# Substitutions in an antibody Fv against a DUF2281 domain-containing protein

Target, a DUF2281 domain-containing protein: MDLKEKRELVAGFLRRCVDYASESISRKRERGVGEEEISKWTAYKEFTEHAAIEVSSGDLDSWLEDE

Starting Fv, numbered sequentially along its heavy (HC) and light (LC) chains: VH: EVQLQQSGAELVKPGASVKLSCKASGYIFTLTDMHWVKQRPGRGLEWIGRIFPGMDFAKYNEKFKSKATLTVDKPSSTAYMQLSSLTSEDSAVYYCARDSVYYQGSIDYWGQGTTLTVSS VL: QAVVTQESALTTSPGETVTLTCRSSTGAITEDNGANWVQEKPDHLFTGLIGGVSNRFPGVPARFSGSLIGNKAALTITGAQTEDEAIYFCALVENGLNVFGGGTKLTVL

All structures here are computer models, and all effects on binding are predicted from them rather than measured.

## 1. HC p.Ile28Thr/p.Gln104Pro

Problem: What do threonine in CDR-H1 and proline in CDR-H3 do to the starting design?

Solution: The variant ranks worse, so the starting design remains the parent sequence. HC Ile28 has no steady target contact, while HC Gln104 rests against target Arg16. Proline may disturb that contact by restricting the loop, but the variant cannot be placed reliably on the target.

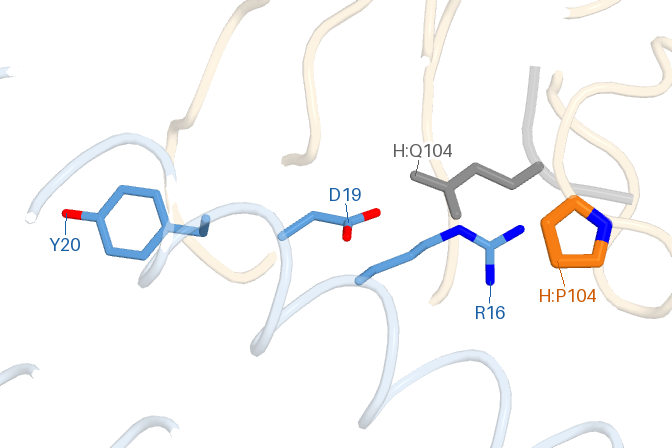
HC p.Gln104Pro near target Arg16, Asp19 and Tyr20, with the old side chain gray, the new one orange and target residues blue. These views use one predicted model apiece and draw its polar contacts as dashes; only those that persist from model to model count as bonds in the text.

## 2. HC p.Ala58Thr

Problem: Does exchanging alanine for threonine in CDR-H2 matter?

Solution: The substitution is predicted to be helpful and joins the parent sequence. Either residue hydrogen-bonds to target Arg27 through its backbone. HC Lys59 now lies near the similarly charged target Arg27, so the contacts do not explain the gain.

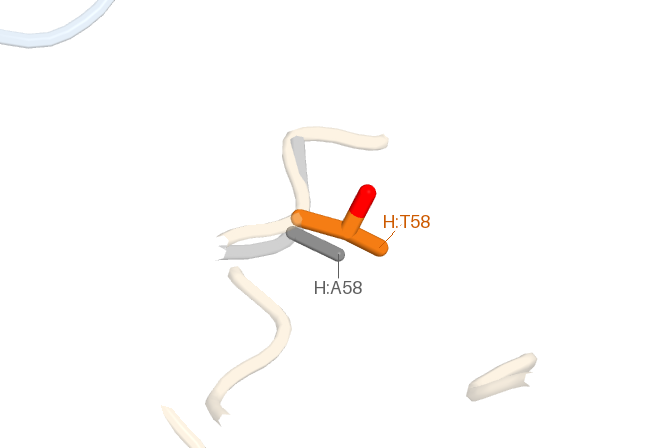
HC p.Ala58Thr, with no target residue near enough to be drawn.

## 3. HC p.Phe52Gln/p.Gln104Glu

Problem: How does an amide in place of a CDR-H2 ring fare alongside an acid in CDR-H3?

Solution: It ranks far worse and is dropped. In the parent sequence, HC Phe52 nestles against target Phe13, Arg16, Cys17 and Tyr20. The variant has no dependable modelled position, but glutamine plausibly covers this largely nonpolar patch poorly, and HC Glu104 could repel target Asp19.

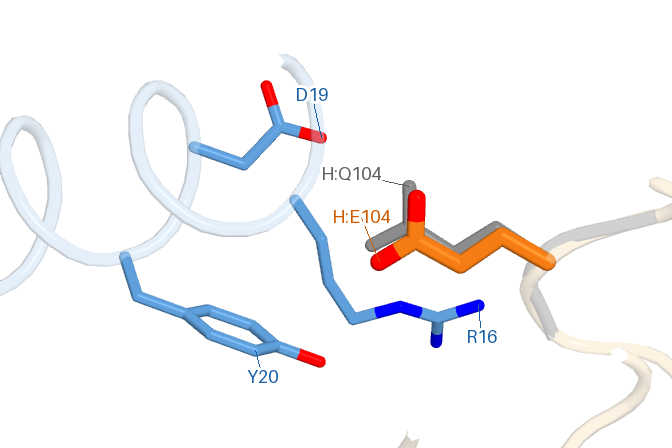
HC p.Gln104Glu laid onto the parent sequence's pose, beside target Arg16, Asp19 and Tyr20.

## 4. HC p.Leu31Ile/p.Arg50Leu/p.Gln104Arg

Problem: What if CDR-H1 takes an isoleucine, CDR-H2 a leucine and CDR-H3 an arginine?

Solution: A large loss is predicted, and the parent sequence stands. There, HC Leu31 contacts target Leu9 and Phe13, HC Arg50 hydrogen-bonds to target Tyr20, and HC Gln104 meets target Arg16. Isoleucine branches differently and leucine cannot supply that hydrogen bond, but the variant's uncertain placement leaves the cause open.

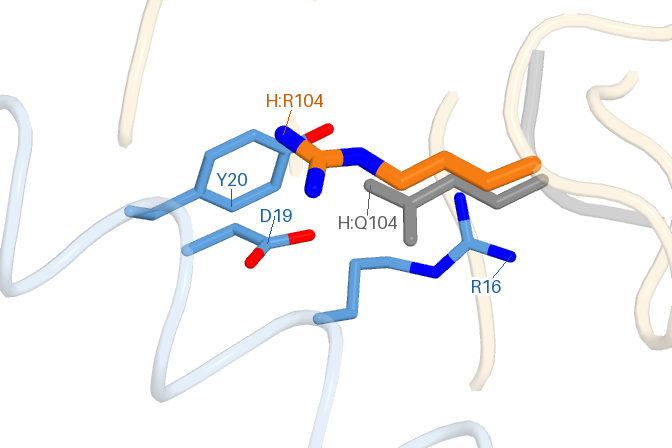
HC p.Gln104Arg overlaid on the parent sequence's pose, with target Arg16, Asp19 and Tyr20.

## 5. HC p.Asp33Pro/p.Phe52Ser

Problem: What follows when an acid becomes proline and a ring becomes serine?

Solution: The pair is predicted to destabilize the complex greatly and is discarded. HC Asp33 forms a salt bridge with target Arg16 and a hydrogen bond with target Tyr20. Proline's side chain offers neither, and serine lacks the broad surface of HC Phe52. Either could explain why no clear binding arrangement emerges.

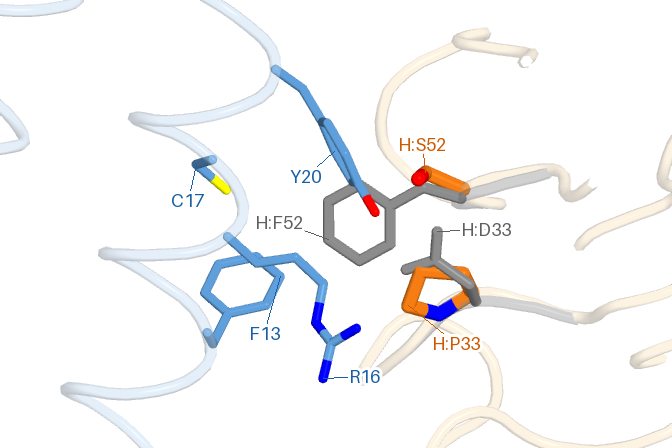
HC p.Asp33Pro/p.Phe52Ser laid onto the parent sequence's pose, with target Phe13, Arg16, Cys17 and Tyr20.

## 6. HC p.Phe57Tyr/p.Ser100Pro/p.Gln104Tyr

Problem: How do two tyrosines and a proline affect the design?

Solution: This variant ranks far worse and is not kept. HC Phe57 lies along target Tyr20, Glu23 and Arg27, while HC Gln104 and the HC Ser100 backbone engage target Arg16. Proline and a bulky tyrosine might reshape CDR-H3 there, though the new contacts are too uncertain to read.

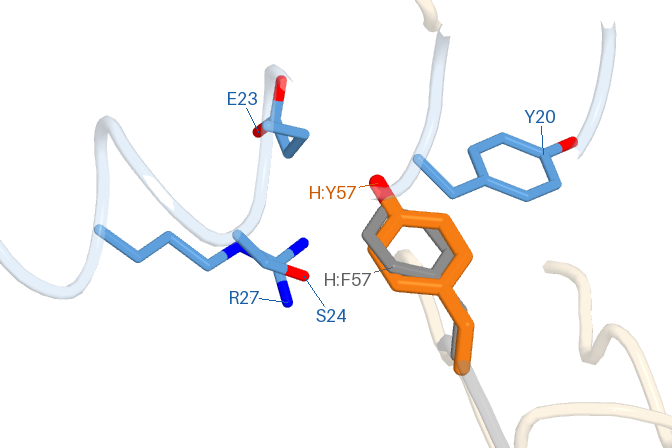
HC p.Phe57Tyr overlaid on the parent sequence's pose, with target Tyr20, Glu23, Ser24 and Arg27.

## 7. HC p.Phe52Ser/p.Ser100Glu/p.Gln104Asp

Problem: What comes of placing acids near target Arg16 together with serine in CDR-H2?

Solution: The variant is predicted to bind far worse, leaving the parent sequence unchanged. Its placement is unresolved. Acids might attract target Arg16, but target Asp19 is also nearby, and serine gives up the aromatic surface of HC Phe52.

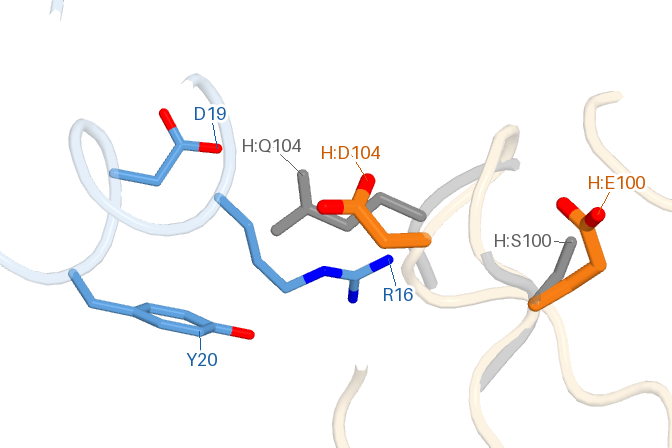
HC p.Ser100Glu/p.Gln104Asp laid onto the parent sequence's pose, with target Arg16, Asp19 and Tyr20.

## 8. HC p.Phe52Tyr/p.Val101Trp/p.Gln104Leu

Problem: What is the effect of a hydroxyl on HC Phe52 plus a more hydrophobic CDR-H3?

Solution: The combination is predicted to be very harmful and is set aside. HC Val101 touches target Leu9, where tryptophan may be too large, and the added hydroxyl may crowd the HC Phe52 site. Without a trustworthy model of the complex, both remain guesses.

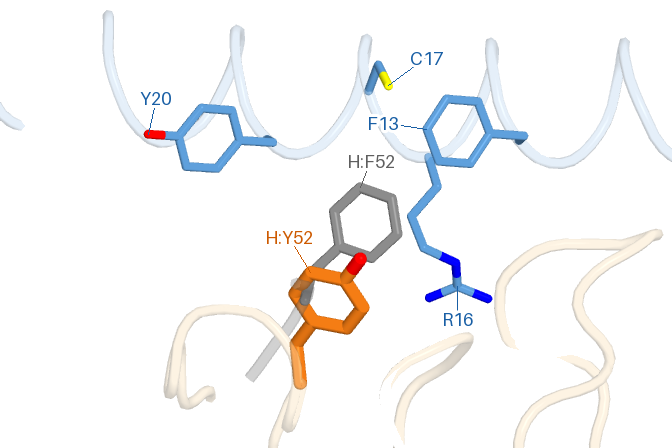
HC p.Phe52Tyr with target Phe13, Arg16, Cys17 and Tyr20.

## 9. HC p.Arg50Leu/p.Gly54Phe/p.Gln104Arg

Problem: What if the leucine and arginine of variant 4 come with phenylalanine in place of a CDR-H2 glycine?

Solution: The variant ranks far better and becomes the parent sequence. HC Phe54 reaches target Phe13 and Cys17, where glycine makes no steady contact. HC Arg104 lies along target Arg16, Asp19 and Tyr20 and forms a salt bridge with the aspartate, despite the neighboring positive charge. HC Leu50 only grazes target Tyr20, giving up a hydrogen bond, while HC Asp33 gains close contact with target Arg16.

New nonpolar coverage and the salt bridge probably outweigh the costs. The contrast with variant 4 could reflect adding HC Phe54, keeping HC Leu31, or both.

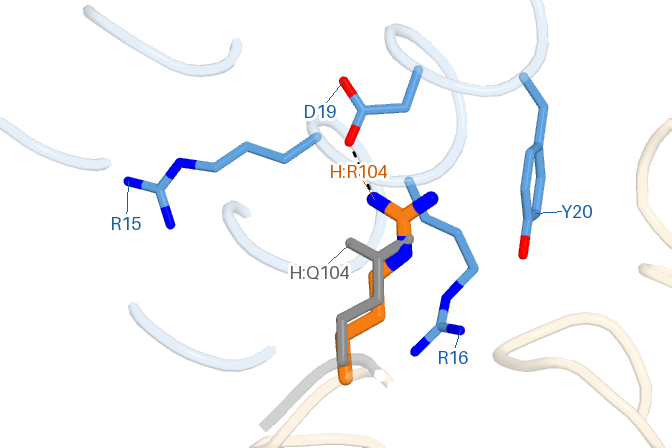
HC p.Gln104Arg with target Arg15, Arg16, Asp19 and Tyr20.

## 10. HC p.Leu50Arg/p.Thr58Ala/p.Arg104Gln

Problem: What happens when these reversions leave HC Phe54 as the only change from the start?

Solution: The variant ranks worse, so the parent sequence is retained. HC Arg50 regains its hydrogen bond to target Tyr20, and HC Ala58 keeps the backbone bond to target Arg27. However, HC Gln104 offers target Asp19 a hydrogen bond instead of a salt bridge, and HC Met55 loses touch with target Cys17 and Ala21. The replaced residues thus appear to contribute as a group.

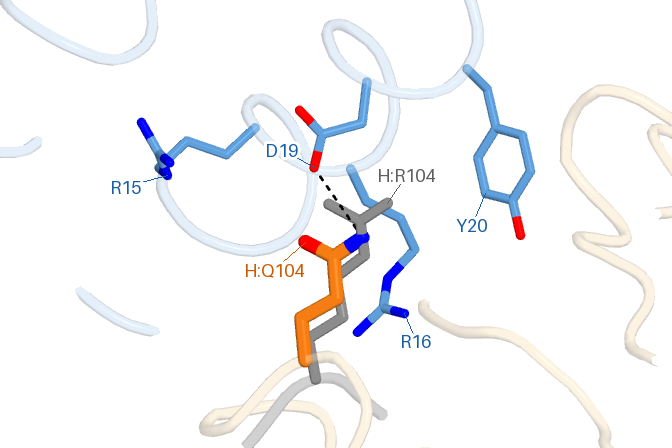
HC p.Arg104Gln with target Arg15, Arg16, Asp19 and Tyr20.

## 11. HC p.Asp33Lys/p.Phe52Leu/p.Phe54Glu

Problem: How does a CDR-H1 charge reversal fare with leucine and glutamate replacing CDR-H2 rings?

Solution: It brings a large predicted loss and is rejected. No reliable arrangement emerges. Lysine would put a positive charge by target Arg16 in place of the HC Asp33 salt bridge, and glutamate seems ill suited to target Phe13 and Cys17, which both rings cover.

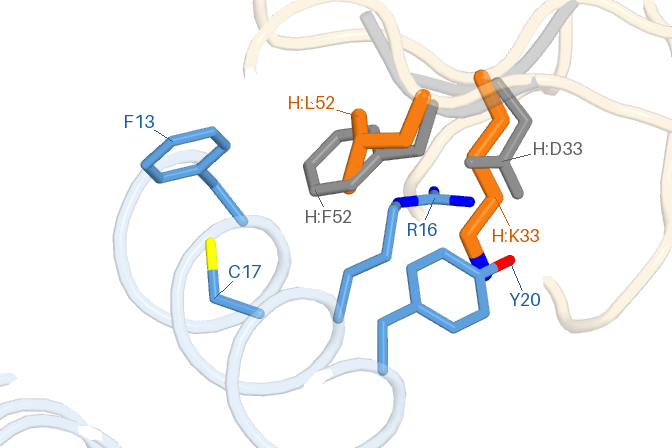
HC p.Asp33Lys/p.Phe52Leu overlaid on the parent sequence's pose, with target Phe13, Arg16, Cys17 and Tyr20.

## 12. HC p.Leu31Ile/p.Asp33Trp/p.Phe52Val

Problem: What do isoleucine, tryptophan and valine bring to these contact positions?

Solution: They are predicted to be very harmful, and none is carried forward. The variant's position on the target is unclear. Tryptophan cannot pair with the charge of target Arg16 as HC Asp33 does, and valine is probably too short to span target Phe13 to Tyr20.

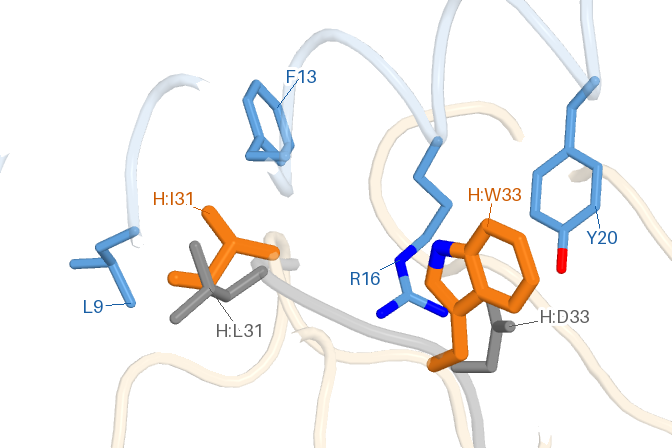
HC p.Leu31Ile/p.Asp33Trp laid onto the parent sequence's pose, with target Leu9, Phe13, Arg16 and Tyr20.

## 13. HC p.Phe54Trp/p.Tyr102Ser

Problem: What results from enlarging a CDR-H2 ring and removing one from CDR-H3?

Solution: The pair is predicted to be harmless, ranking about the same, and the parent sequence stays. HC Trp54 keeps contact with target Phe13 but not Cys17. HC Ser102 loses the tyrosine's contacts with target Glu8 and Leu9, which may be dispensable unless the substitutions offset each other.

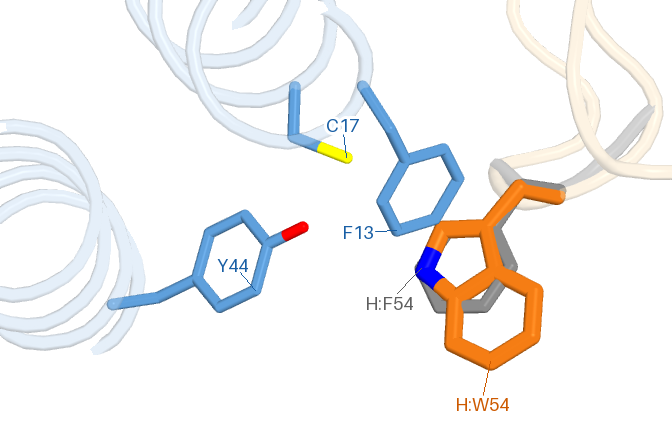
HC p.Phe54Trp with target Phe13, Cys17 and Tyr44.

## 14. HC p.Phe57Met/p.Arg104Ser

Problem: How do a flexible methionine and a small serine compare with a ring and an arginine?

Solution: The variant is predicted to bind far worse and is dropped. HC Met57 retains target Tyr20 but not Glu23 or Arg27. HC Ser104 hydrogen-bonds to target Arg16, but the salt bridge to target Asp19 disappears. HC Met55 also leaves target Ala21, and a new contact between HC Lys59 and target Tyr20 apparently cannot compensate.

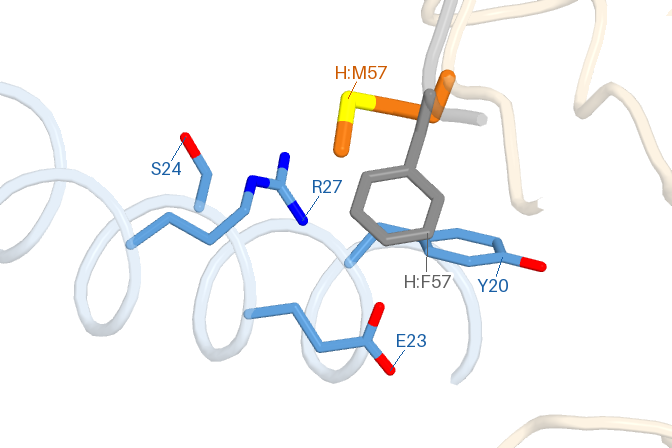
HC p.Phe57Met with target Tyr20, Glu23, Ser24 and Arg27.

## 15. HC p.Asp99Glu/LC p.Gly96Lys

Problem: What about a longer acid in CDR-H3 with lysine in CDR-L3?

Solution: Together they are predicted to stabilize the complex, and both enter the parent sequence. HC Glu99 preserves the salt bridge to target Arg16, and LC Lys96 just brushes target Glu23, where glycine has no steady contact. HC Arg104 now hydrogen-bonds to target Tyr20 instead of resting against it, while HC Ser100 loses its backbone bond to target Arg16. Longer reach or better charge matching may help, but neither substitution is tested alone.

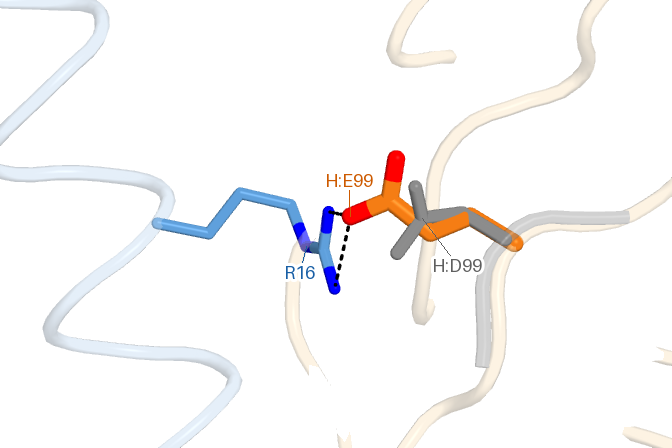
HC p.Asp99Glu with target Arg16.

## 16. HC p.Phe57Tyr/p.Arg104Pro

Problem: How does adding a ring hydroxyl in CDR-H2 combine with proline in CDR-H3?

Solution: The variant ranks far worse and is not adopted. HC Tyr57 keeps the ring's contacts and adds hydrogen bonds to target Glu23 and Arg27. HC Pro104, however, gives up the arginine's contacts with target Arg16, Asp19 and Tyr20, which seems the likelier cause.

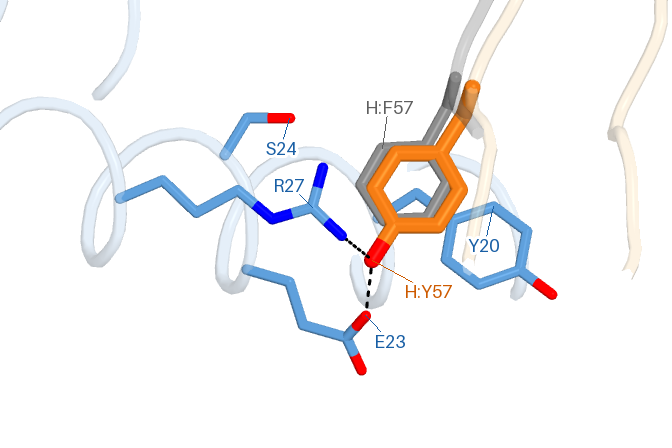
HC p.Phe57Tyr with target Tyr20, Glu23, Ser24 and Arg27.

## 17. HC p.Phe52Asp/p.Tyr102Thr

Problem: What happens when two aromatic residues become small and polar?

Solution: A large loss is predicted, so the parent sequence holds. The variant cannot be positioned with confidence. Since variant 13 tolerates removing HC Tyr102, suspicion falls mainly on HC Asp52, a short charged residue replacing a ring against target Phe13 and Cys17.

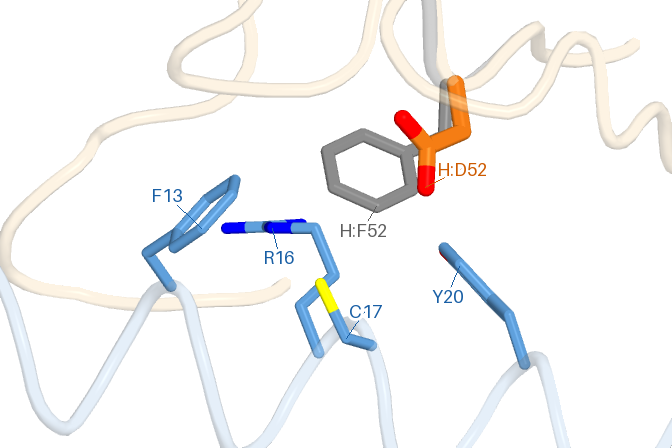
HC p.Phe52Asp overlaid on the parent sequence's pose, with target Phe13, Arg16, Cys17 and Tyr20.

## 18. HC p.Phe52Ala/p.Glu99Trp

Problem: What if CDR-H2 gives up a ring while CDR-H3 acquires one?

Solution: The variant ranks far worse and is discarded. Its binding arrangement is uncertain, but both substitutions remove partners of target Arg16: the HC Phe52 ring and the HC Glu99 charge.

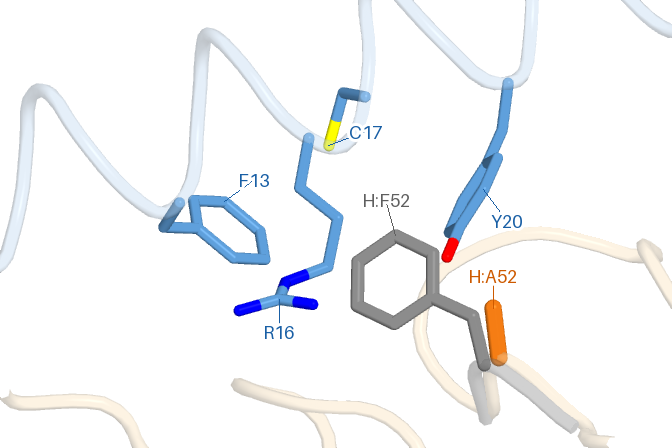
HC p.Phe52Ala laid onto the parent sequence's pose, with target Phe13, Arg16, Cys17 and Tyr20.

## The final design and what the target wants

The best design overall is variant 15: VH: EVQLQQSGAELVKPGASVKLSCKASGYIFTLTDMHWVKQRPGRGLEWIGLIFPFMDFTKYNEKFKSKATLTVDKPSSTAYMQLSSLTSEDSAVYYCARESVYYRGSIDYWGQGTTLTVSS VL: QAVVTQESALTTSPGETVTLTCRSSTGAITEDNGANWVQEKPDHLFTGLIGGVSNRFPGVPARFSGSLIGNKAALTITGAQTEDEAIYFCALVENKLNVFGGGTKLTVL

It carries HC p.Arg50Leu/p.Gly54Phe/p.Ala58Thr/p.Asp99Glu/p.Gln104Arg and LC p.Gly96Lys. It ranks far better than the start, and its interface is modelled with confidence.

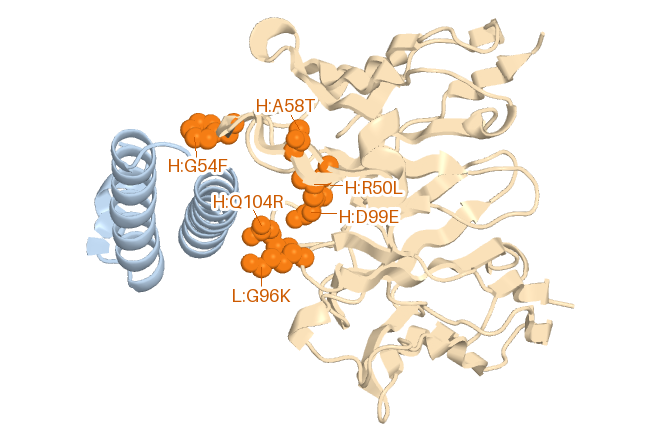
The whole final complex, with the target pale blue, the binder pale orange and side chains that differ from the start as orange spheres.

The predictions favor aromatic and nonpolar coverage of the helical face bearing target Phe13, Cys17 and Tyr20. HC Phe52 sits at its center, flanked by HC Leu31, Phe54, Met55 and Phe57. They also favor acids at HC positions 33 and 99 around target Arg16, and arginine at HC position 104 to reach target Asp19. Further along, HC Lys59 pairs with target Glu23, and threonine is preferred to alanine at HC position 58 for reasons the contacts do not reveal. HC position 102 appears more forgiving.

The predictions argue against replacing HC Phe52 or Asp33, giving up HC Arg104, or putting proline at HC position 100 or 104. Every such variant ranks worse, usually by a wide margin, although each also carries other substitutions that may share the blame.